User: The target is a Rap1a immunity protein domain-containing protein from an unclassified Ruegeria, possibly just one domain of it. Where does this 70-residue minibinder sit on it?

Target: MITRKTLISKLIFAATASFPQLSASQDFTSATVLDWDPVSQNALFQPSITMTNIVAMRTGEHDQIVTCINDWYGTEDQQAERHDEILRVLADYPEHHPQGIILAVIEKACGKF

Starting binder: QSFSFTYREAAKKILRALKAMGSDSEEAKELKREIEEFLKENPEISDSDDKALYELIRLFLKLLRILPKR

The two are predicted to dock like this:
């Protein structure tokens, strides 16, 4: 039986990974994001990481991940370093969906959901 | 960490990102109004409020739609 927490997690994951009706482009890829200016890149990264942490907090089974993200992404210097790391990984996987890359970077740092 | 993330703080981050982009498109203006209305109608949000969470997700997805116009 699907619980509310499981359903919410699947909705957020599906929406961030492959919901094309809410994307401005069907070819929204890592390469696309790499061509954006830094302000637009930050406008993708910061809210995406924040929403990932919200989902982890809501599911209740991921308290260690929530704490880790807070510590990993807590300062302006850390945020800049994490964004640089995301950009490097995007460059390595130019045809992947950028939300999948962002999630993978979080999971490498803080553990799989 | 003493810092905690709430639905209201997430909405404020989406709004901040949207304002920083400086877009004058009608889509961006509408999203700003929707986020401001969300914050006004939800002065206190429980972390267990599913309706508010679904609305927050919807607002985030609209931000993602706006980003690629650059």
């Amino acid at each position: 039986m699907i619980t509310r927490k499981t359903l919410i997690s699947k909705l957020i994951f599906a929406a961030t990974a492959s919901f094309p009706q809410l994307s401005a482009s069907q070819d929204f890829t890592s390469a696309t994001v790499l061509d954006w200016d830094p302000v637009s890149q930050n406008a993708l990264f910061q809210p995406s990481i924040t929403m990932t942490n919200i989902v982890a907090m809501r599911t209740g089974e991921h308290d260690q991940i929530v704490t880790c993200i807070n510590d990993w992404y807590g300062t302006e210097d850390q945020q800049a370093e994490r964004h640089d790391e995301i950009l490097r990984v995007l460059a390595d996987y130019p045809e992947h969906h950028p939300q999948g890359i962002i999630l993978a970077v979080i999971e490498k740092a803080c553990g799989k959901f | 960490q003493s810092f905690s993330f709430t639905y209201r703080e997430a909405a404020k981050k989406i709004l901040r990102a949207l304002k920083a982009m400086g877009s004058d498109s009608e889509e961006a203006k509408e999203l700003k109004r929707e986020i401001e209305e969300f914050l006004k109608e939800n002065p206190e949000i429980s972390d267990s409020d599913d309706k508010a969470l679904y609305e927050l997700i919807r607002l985030f997805l609209k931000l993602l739609r706006i980003l690629p116009k650059r």

Model: The site centres on the target's helical surface from V39 to R58, bordered by loop residues such as F28, W36 and Y73. The binder faces it with helices 1 and 3 and nearby loops. All structures and binding effects here are inferred by computation, not observed.

User: Each candidate is built on the current lead, initially the starting binder. What does D50→Y do?

Model: D50, in binder helix 3, forms salt bridges with the target's R4 and R58. With tyrosine there, predicted affinity is much lower, and the replacement is dropped. The binder has no reliable placement, probably because a bulky, neutral ring cannot replace a carboxylate paired with arginine.

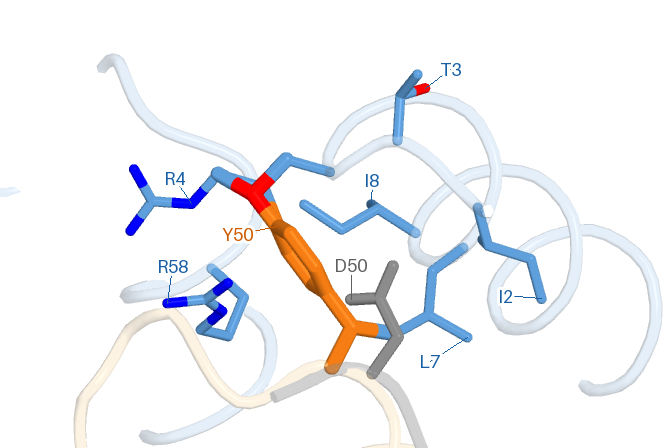
D50→Y near the target's R4 and R58, with the old side chain gray, the new one orange and target residues blue. Throughout, dashed lines are the polar contacts of just the one model drawn; some don't hold up in repeat predictions, and the text doesn't count them.

User: And D47→V, in a binder loop?

Model: D47 makes a backbone hydrogen bond with the target's R58. Predicted affinity is about the same, so D47 stays. Valine only grazes R58, which suggests that neither the bond nor this negative charge is essential.

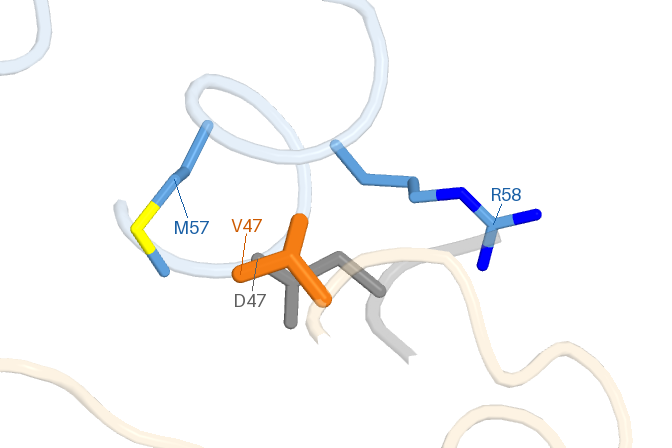
D47→V beside the target's M57 and R58.

User: K13, in helix 1, rests against the target's T50. What about K13→N?

Model: The modelled interface is essentially as good as before, and the lead stands. The shorter asparagine brushes the target's Q46 and T50, while binder L67 loses contact with target A43. Lysine's reach and charge apparently contribute little.

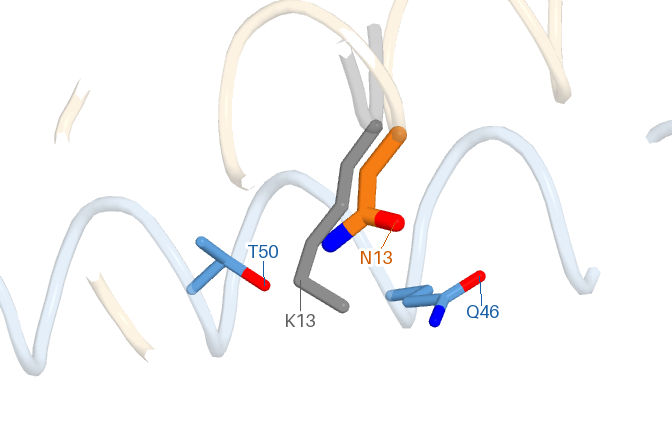
K13→N with the target's Q46 and T50.

User: How does F60→E fare?

Model: F60 extends from helix 3 onto the target's P47, S48 and M51. The modelled interface deteriorates sharply, and F60 is retained. No dependable binding arrangement emerges. Burying a charge against this largely nonpolar patch would probably cost hydration with little in return.

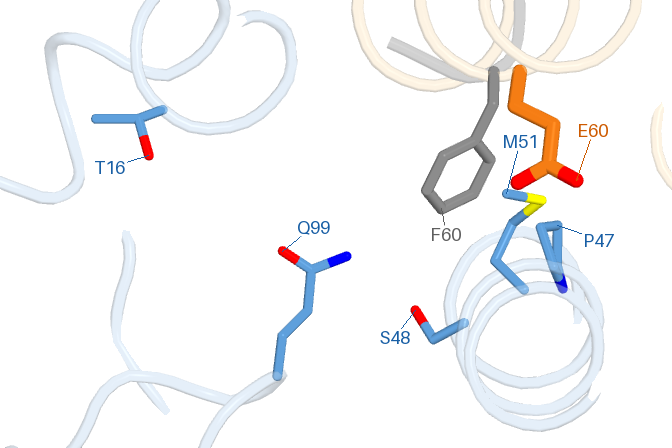
F60→E among the target's P47, S48, M51 and Q99.

User: What happens with Q1→R + F5→L + A10→S?

Model: In the binder's opening loop, Q1 has no lasting target contact and F5 lies against the target's T50. A10, in helix 1, skims the target's T50, M51 and I54. Predicted affinity is far lower, so none is adopted. The binder's position becomes uncertain. Losing the ring or adding a hydroxyl near nonpolar residues could matter, but the effects cannot be separated.

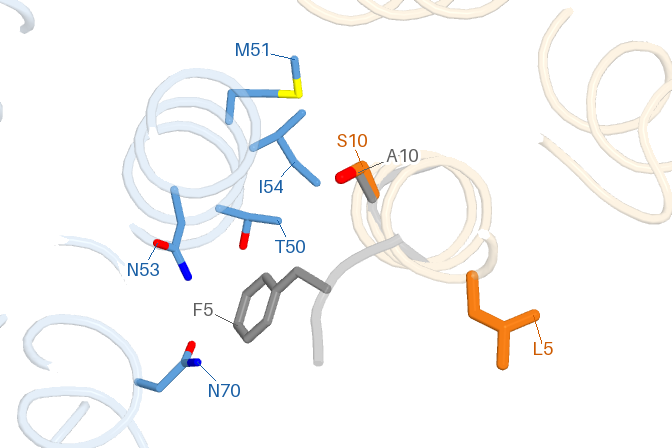
F5→L + A10→S, with the variant laid onto the earlier design's pose, near the target's T50, M51 and I54.

User: Loop residue S48 of the binder has a backbone hydrogen bond with the target's R58. What does S48→N change?

Model: Predicted affinity holds roughly level, and serine stays. Asparagine makes only glancing contact with R58, so this bond also seems dispensable.

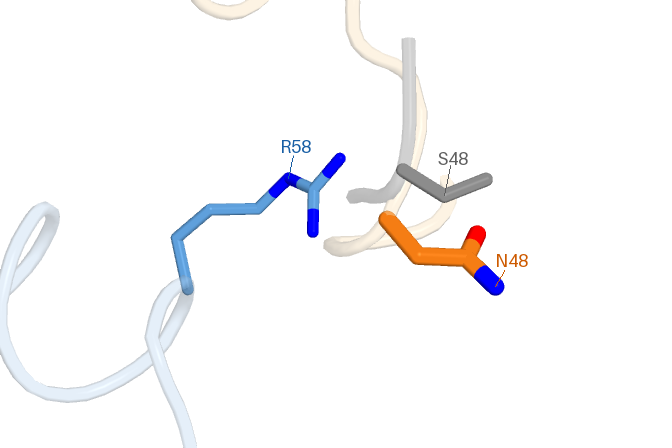
S48→N beside the target's R58.

User: What about L67→A, near the end of helix 3?

Model: L67 packs against the target's W36, A43 and L44. The modelled interface improves greatly, making this the current lead. Alanine itself has no steady contact, but binder M21 shifts from target A43 to W36, and binder L64 now meets target Q99. Leucine may have been propping the surfaces apart, so that trimming it lets its neighbours settle.

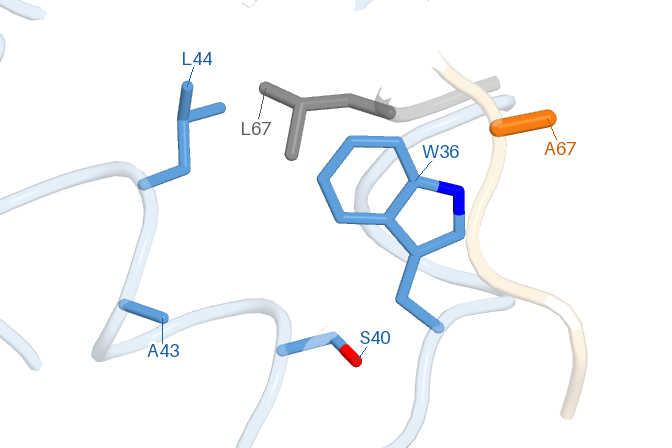
L67→A near the target's W36, A43 and L44.

User: Next door, I66 just brushes the target's W36. How does I66→K compare?

Model: Predicted affinity is much lower, and the lead keeps I66. Lysine finds no stable partner, and binder P68 loses its contact with target S40. Such small contact changes hardly explain the drop; isoleucine may help hold the end of the helix in place.

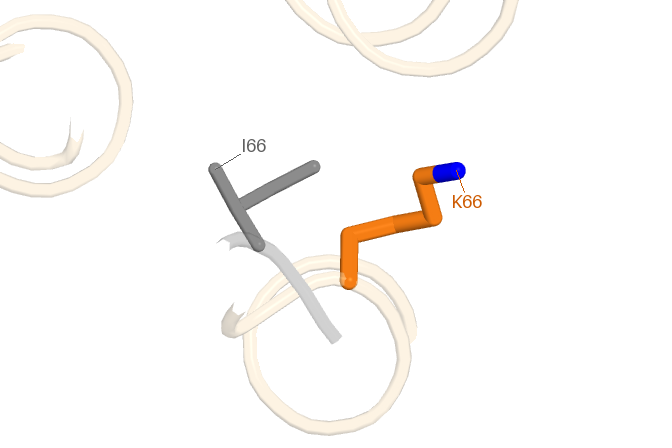
I66→K, with no target residue close enough to be drawn.

User: And P68→A?

Model: P68, at the end of helix 3, lies against the target's W36 and S40. This candidate has far higher predicted affinity and becomes the current lead. A68 packs against target F28. Binder F5 gains the target's I69 and Y73, and binder A20 makes a backbone hydrogen bond with target S40, while binder Y7 and K13 lose packing against target R58 and T50, respectively. Alanine restores the backbone NH that proline lacks, which may regularize the helix and let the whole binder reseat.

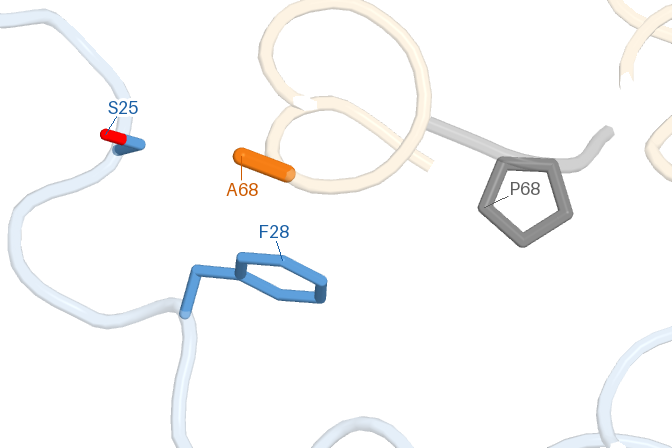
P68→A, with the old binder laid onto the new pose, near the target's S25 and F28.

User: What comes of S48→D + D49→Y + L63→V?

Model: Binder loop residues S48 and D49 sit at the fringe of target R58, and L63, in helix 3, grazes target P47. The modelled interface deteriorates severely, so the set is discarded. Y49 packs against R58, but D48 and V63 make no lasting contact. The loop may be disturbed, or valine, a poor helix former, may weaken helix 3. No single replacement can be blamed.

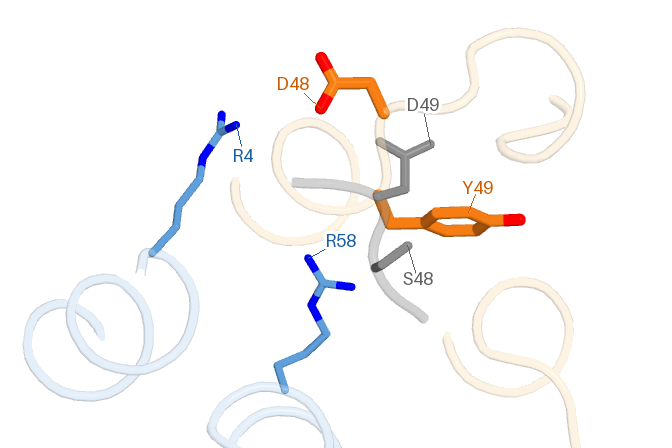
S48→D + D49→Y, with the old binder laid onto the new pose, near the target's R4 and R58.

User: L64, in helix 3, touches the target's Q99. What does L64→F do?

Model: Predicted affinity is lower, and leucine remains. Phenylalanine reaches the target's F28, L44 and H97 as well as Q99. Touching more need not mean fitting better: the rigid ring may crowd this space.

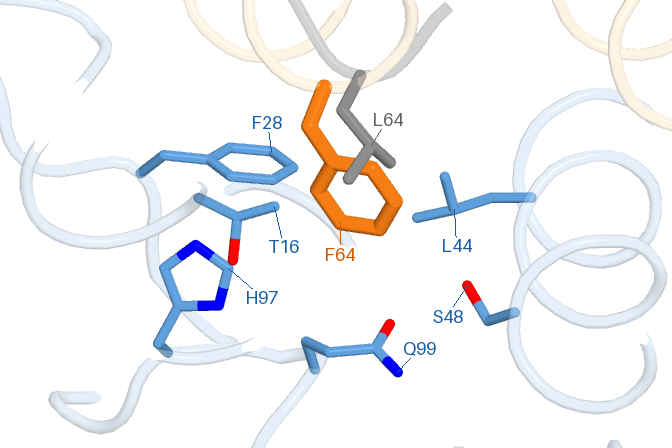
L64→F among the target's F28, L44, H97 and Q99.

User: How about K13→Q + D47→M + L63→M?

Model: In the current lead, K13 lies against the target's Q46 and P47, while D47 and L63 only skim target R58 and P47, respectively. The modelled interface improves, and all are carried forward in a new lead. Q13 keeps lysine's contacts and adds packing and a hydrogen bond with target T50. M47 rests on target M57 and makes a backbone hydrogen bond with R58, and M63 reaches target L44. Flexible methionines plausibly suit these nonpolar neighbours, though the gain belongs to the set as a whole.

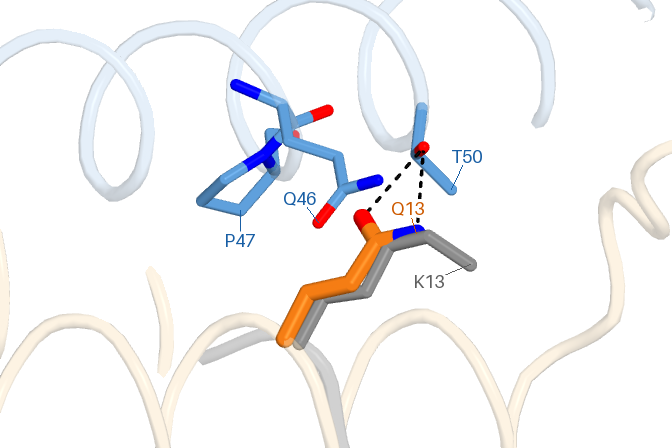
K13→Q with the target's Q46, P47 and T50.

User: Returning to L64, still against the target's Q99, what about L64→M?

Model: There is no real change in predicted affinity, so L64 stays. Methionine contacts the target's F28, L44 and Q99. It can probably bend into a space that suits phenylalanine poorly, but its extra contacts bring no evident benefit.

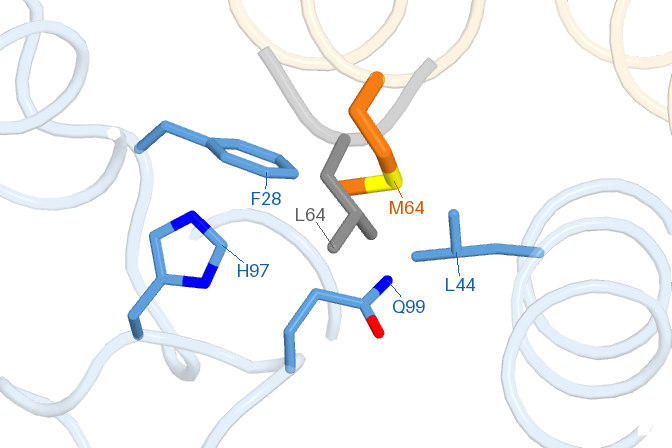
L64→M among the target's F28, L44, H97 and Q99.

User: And R65→V?

Model: R65, in helix 3, has no consistent target contact. The modelled interface neither improves nor deteriorates appreciably, and R65 is kept. Valine finds no partner either, so this position seems to lie outside the interface.

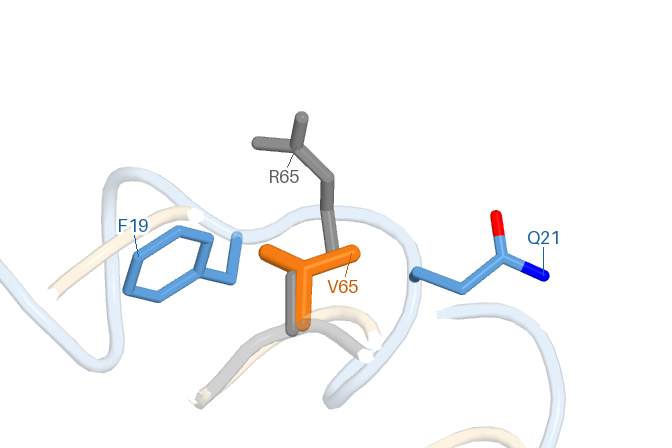
R65→V with the target's F19 and Q21.

User: Q13 packs against the target's Q46, P47 and T50, and hydrogen bonds to T50. What follows from Q13→T?

Model: Predicted affinity barely moves, leaving the lead as it is. Threonine keeps Q46 and P47 but loses T50. Binder F3 shifts from target Y73 to T50, and binder M63 picks up target P47. Either these shifts compensate or the hydrogen bond adds little, so it is doubtful that it explains the earlier gain.

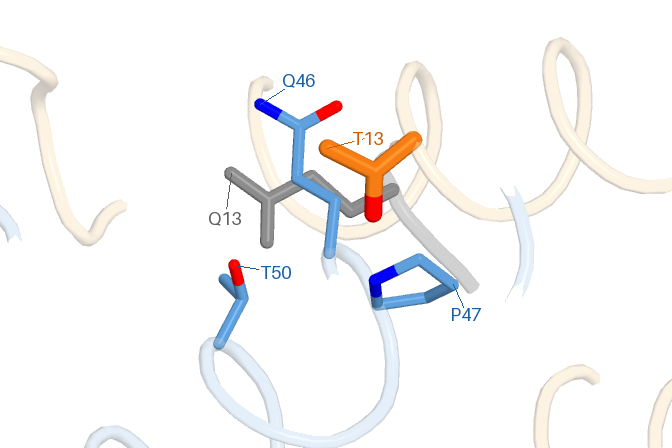
Q13→T with the target's Q46, P47 and T50.

User: F60 still covers the target's P47, S48 and M51. How does F60→M do?

Model: The candidate is about level with the lead in predicted affinity, and F60 is kept. Methionine covers the same residues. Set beside the glutamate result, this suggests that the patch needs nonpolar bulk, though not necessarily a ring.

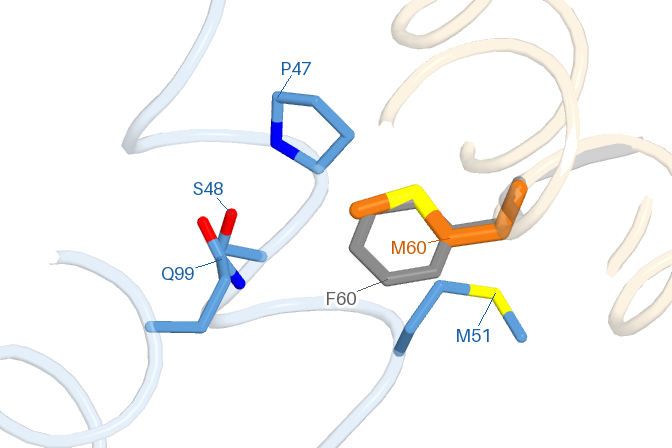
F60→M among the target's P47, S48, M51 and Q99.

User: Which design is best overall?

Model: The one carrying K13→Q + D47→M + L63→M + L67→A + P68→A. Its predicted affinity is far higher than the starting binder's, and its interface is modelled with confidence.

Final binder: QSFSFTYREAAKQILRALKAMGSDSEEAKELKREIEEFLKENPEISMSDDKALYELIRLFLKMLRIAAKR

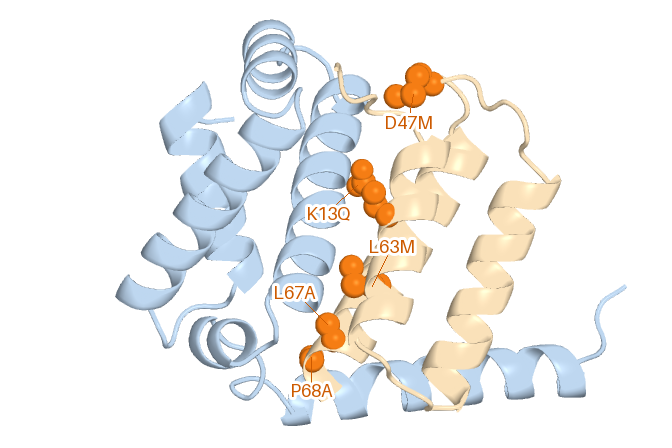
The final complex, with the target pale blue, the binder pale orange and side chains that differ from the start as orange spheres.

User: So what does this target want from a binder?

Model: The predictions favor a sizeable nonpolar side chain at binder position 60, over the target's P47, S48 and M51, and an aspartate at 50, paired with target R58. They favor alanines at 67 and 68, which in the final model both lie against target F28, with A67 also touching W36. Leucine or methionine suits 64, and isoleucine is preferred to lysine at 66.

The final model also sets binder F3 and F5 against the target's surface around Y73, Y7 on I54, M21 on W36 and R70 in a salt bridge with D37, though none was varied alone. Methionines at 47 and 63 are favored as part of a set, and position 13 tolerates several polar side chains.

The predictions argue against glutamate at 60, tyrosine at 50, phenylalanine at 64, and a return to leucine at 67 or proline at 68. Around the target's F28 and W36, they favor an uncrowded fit over added bulk.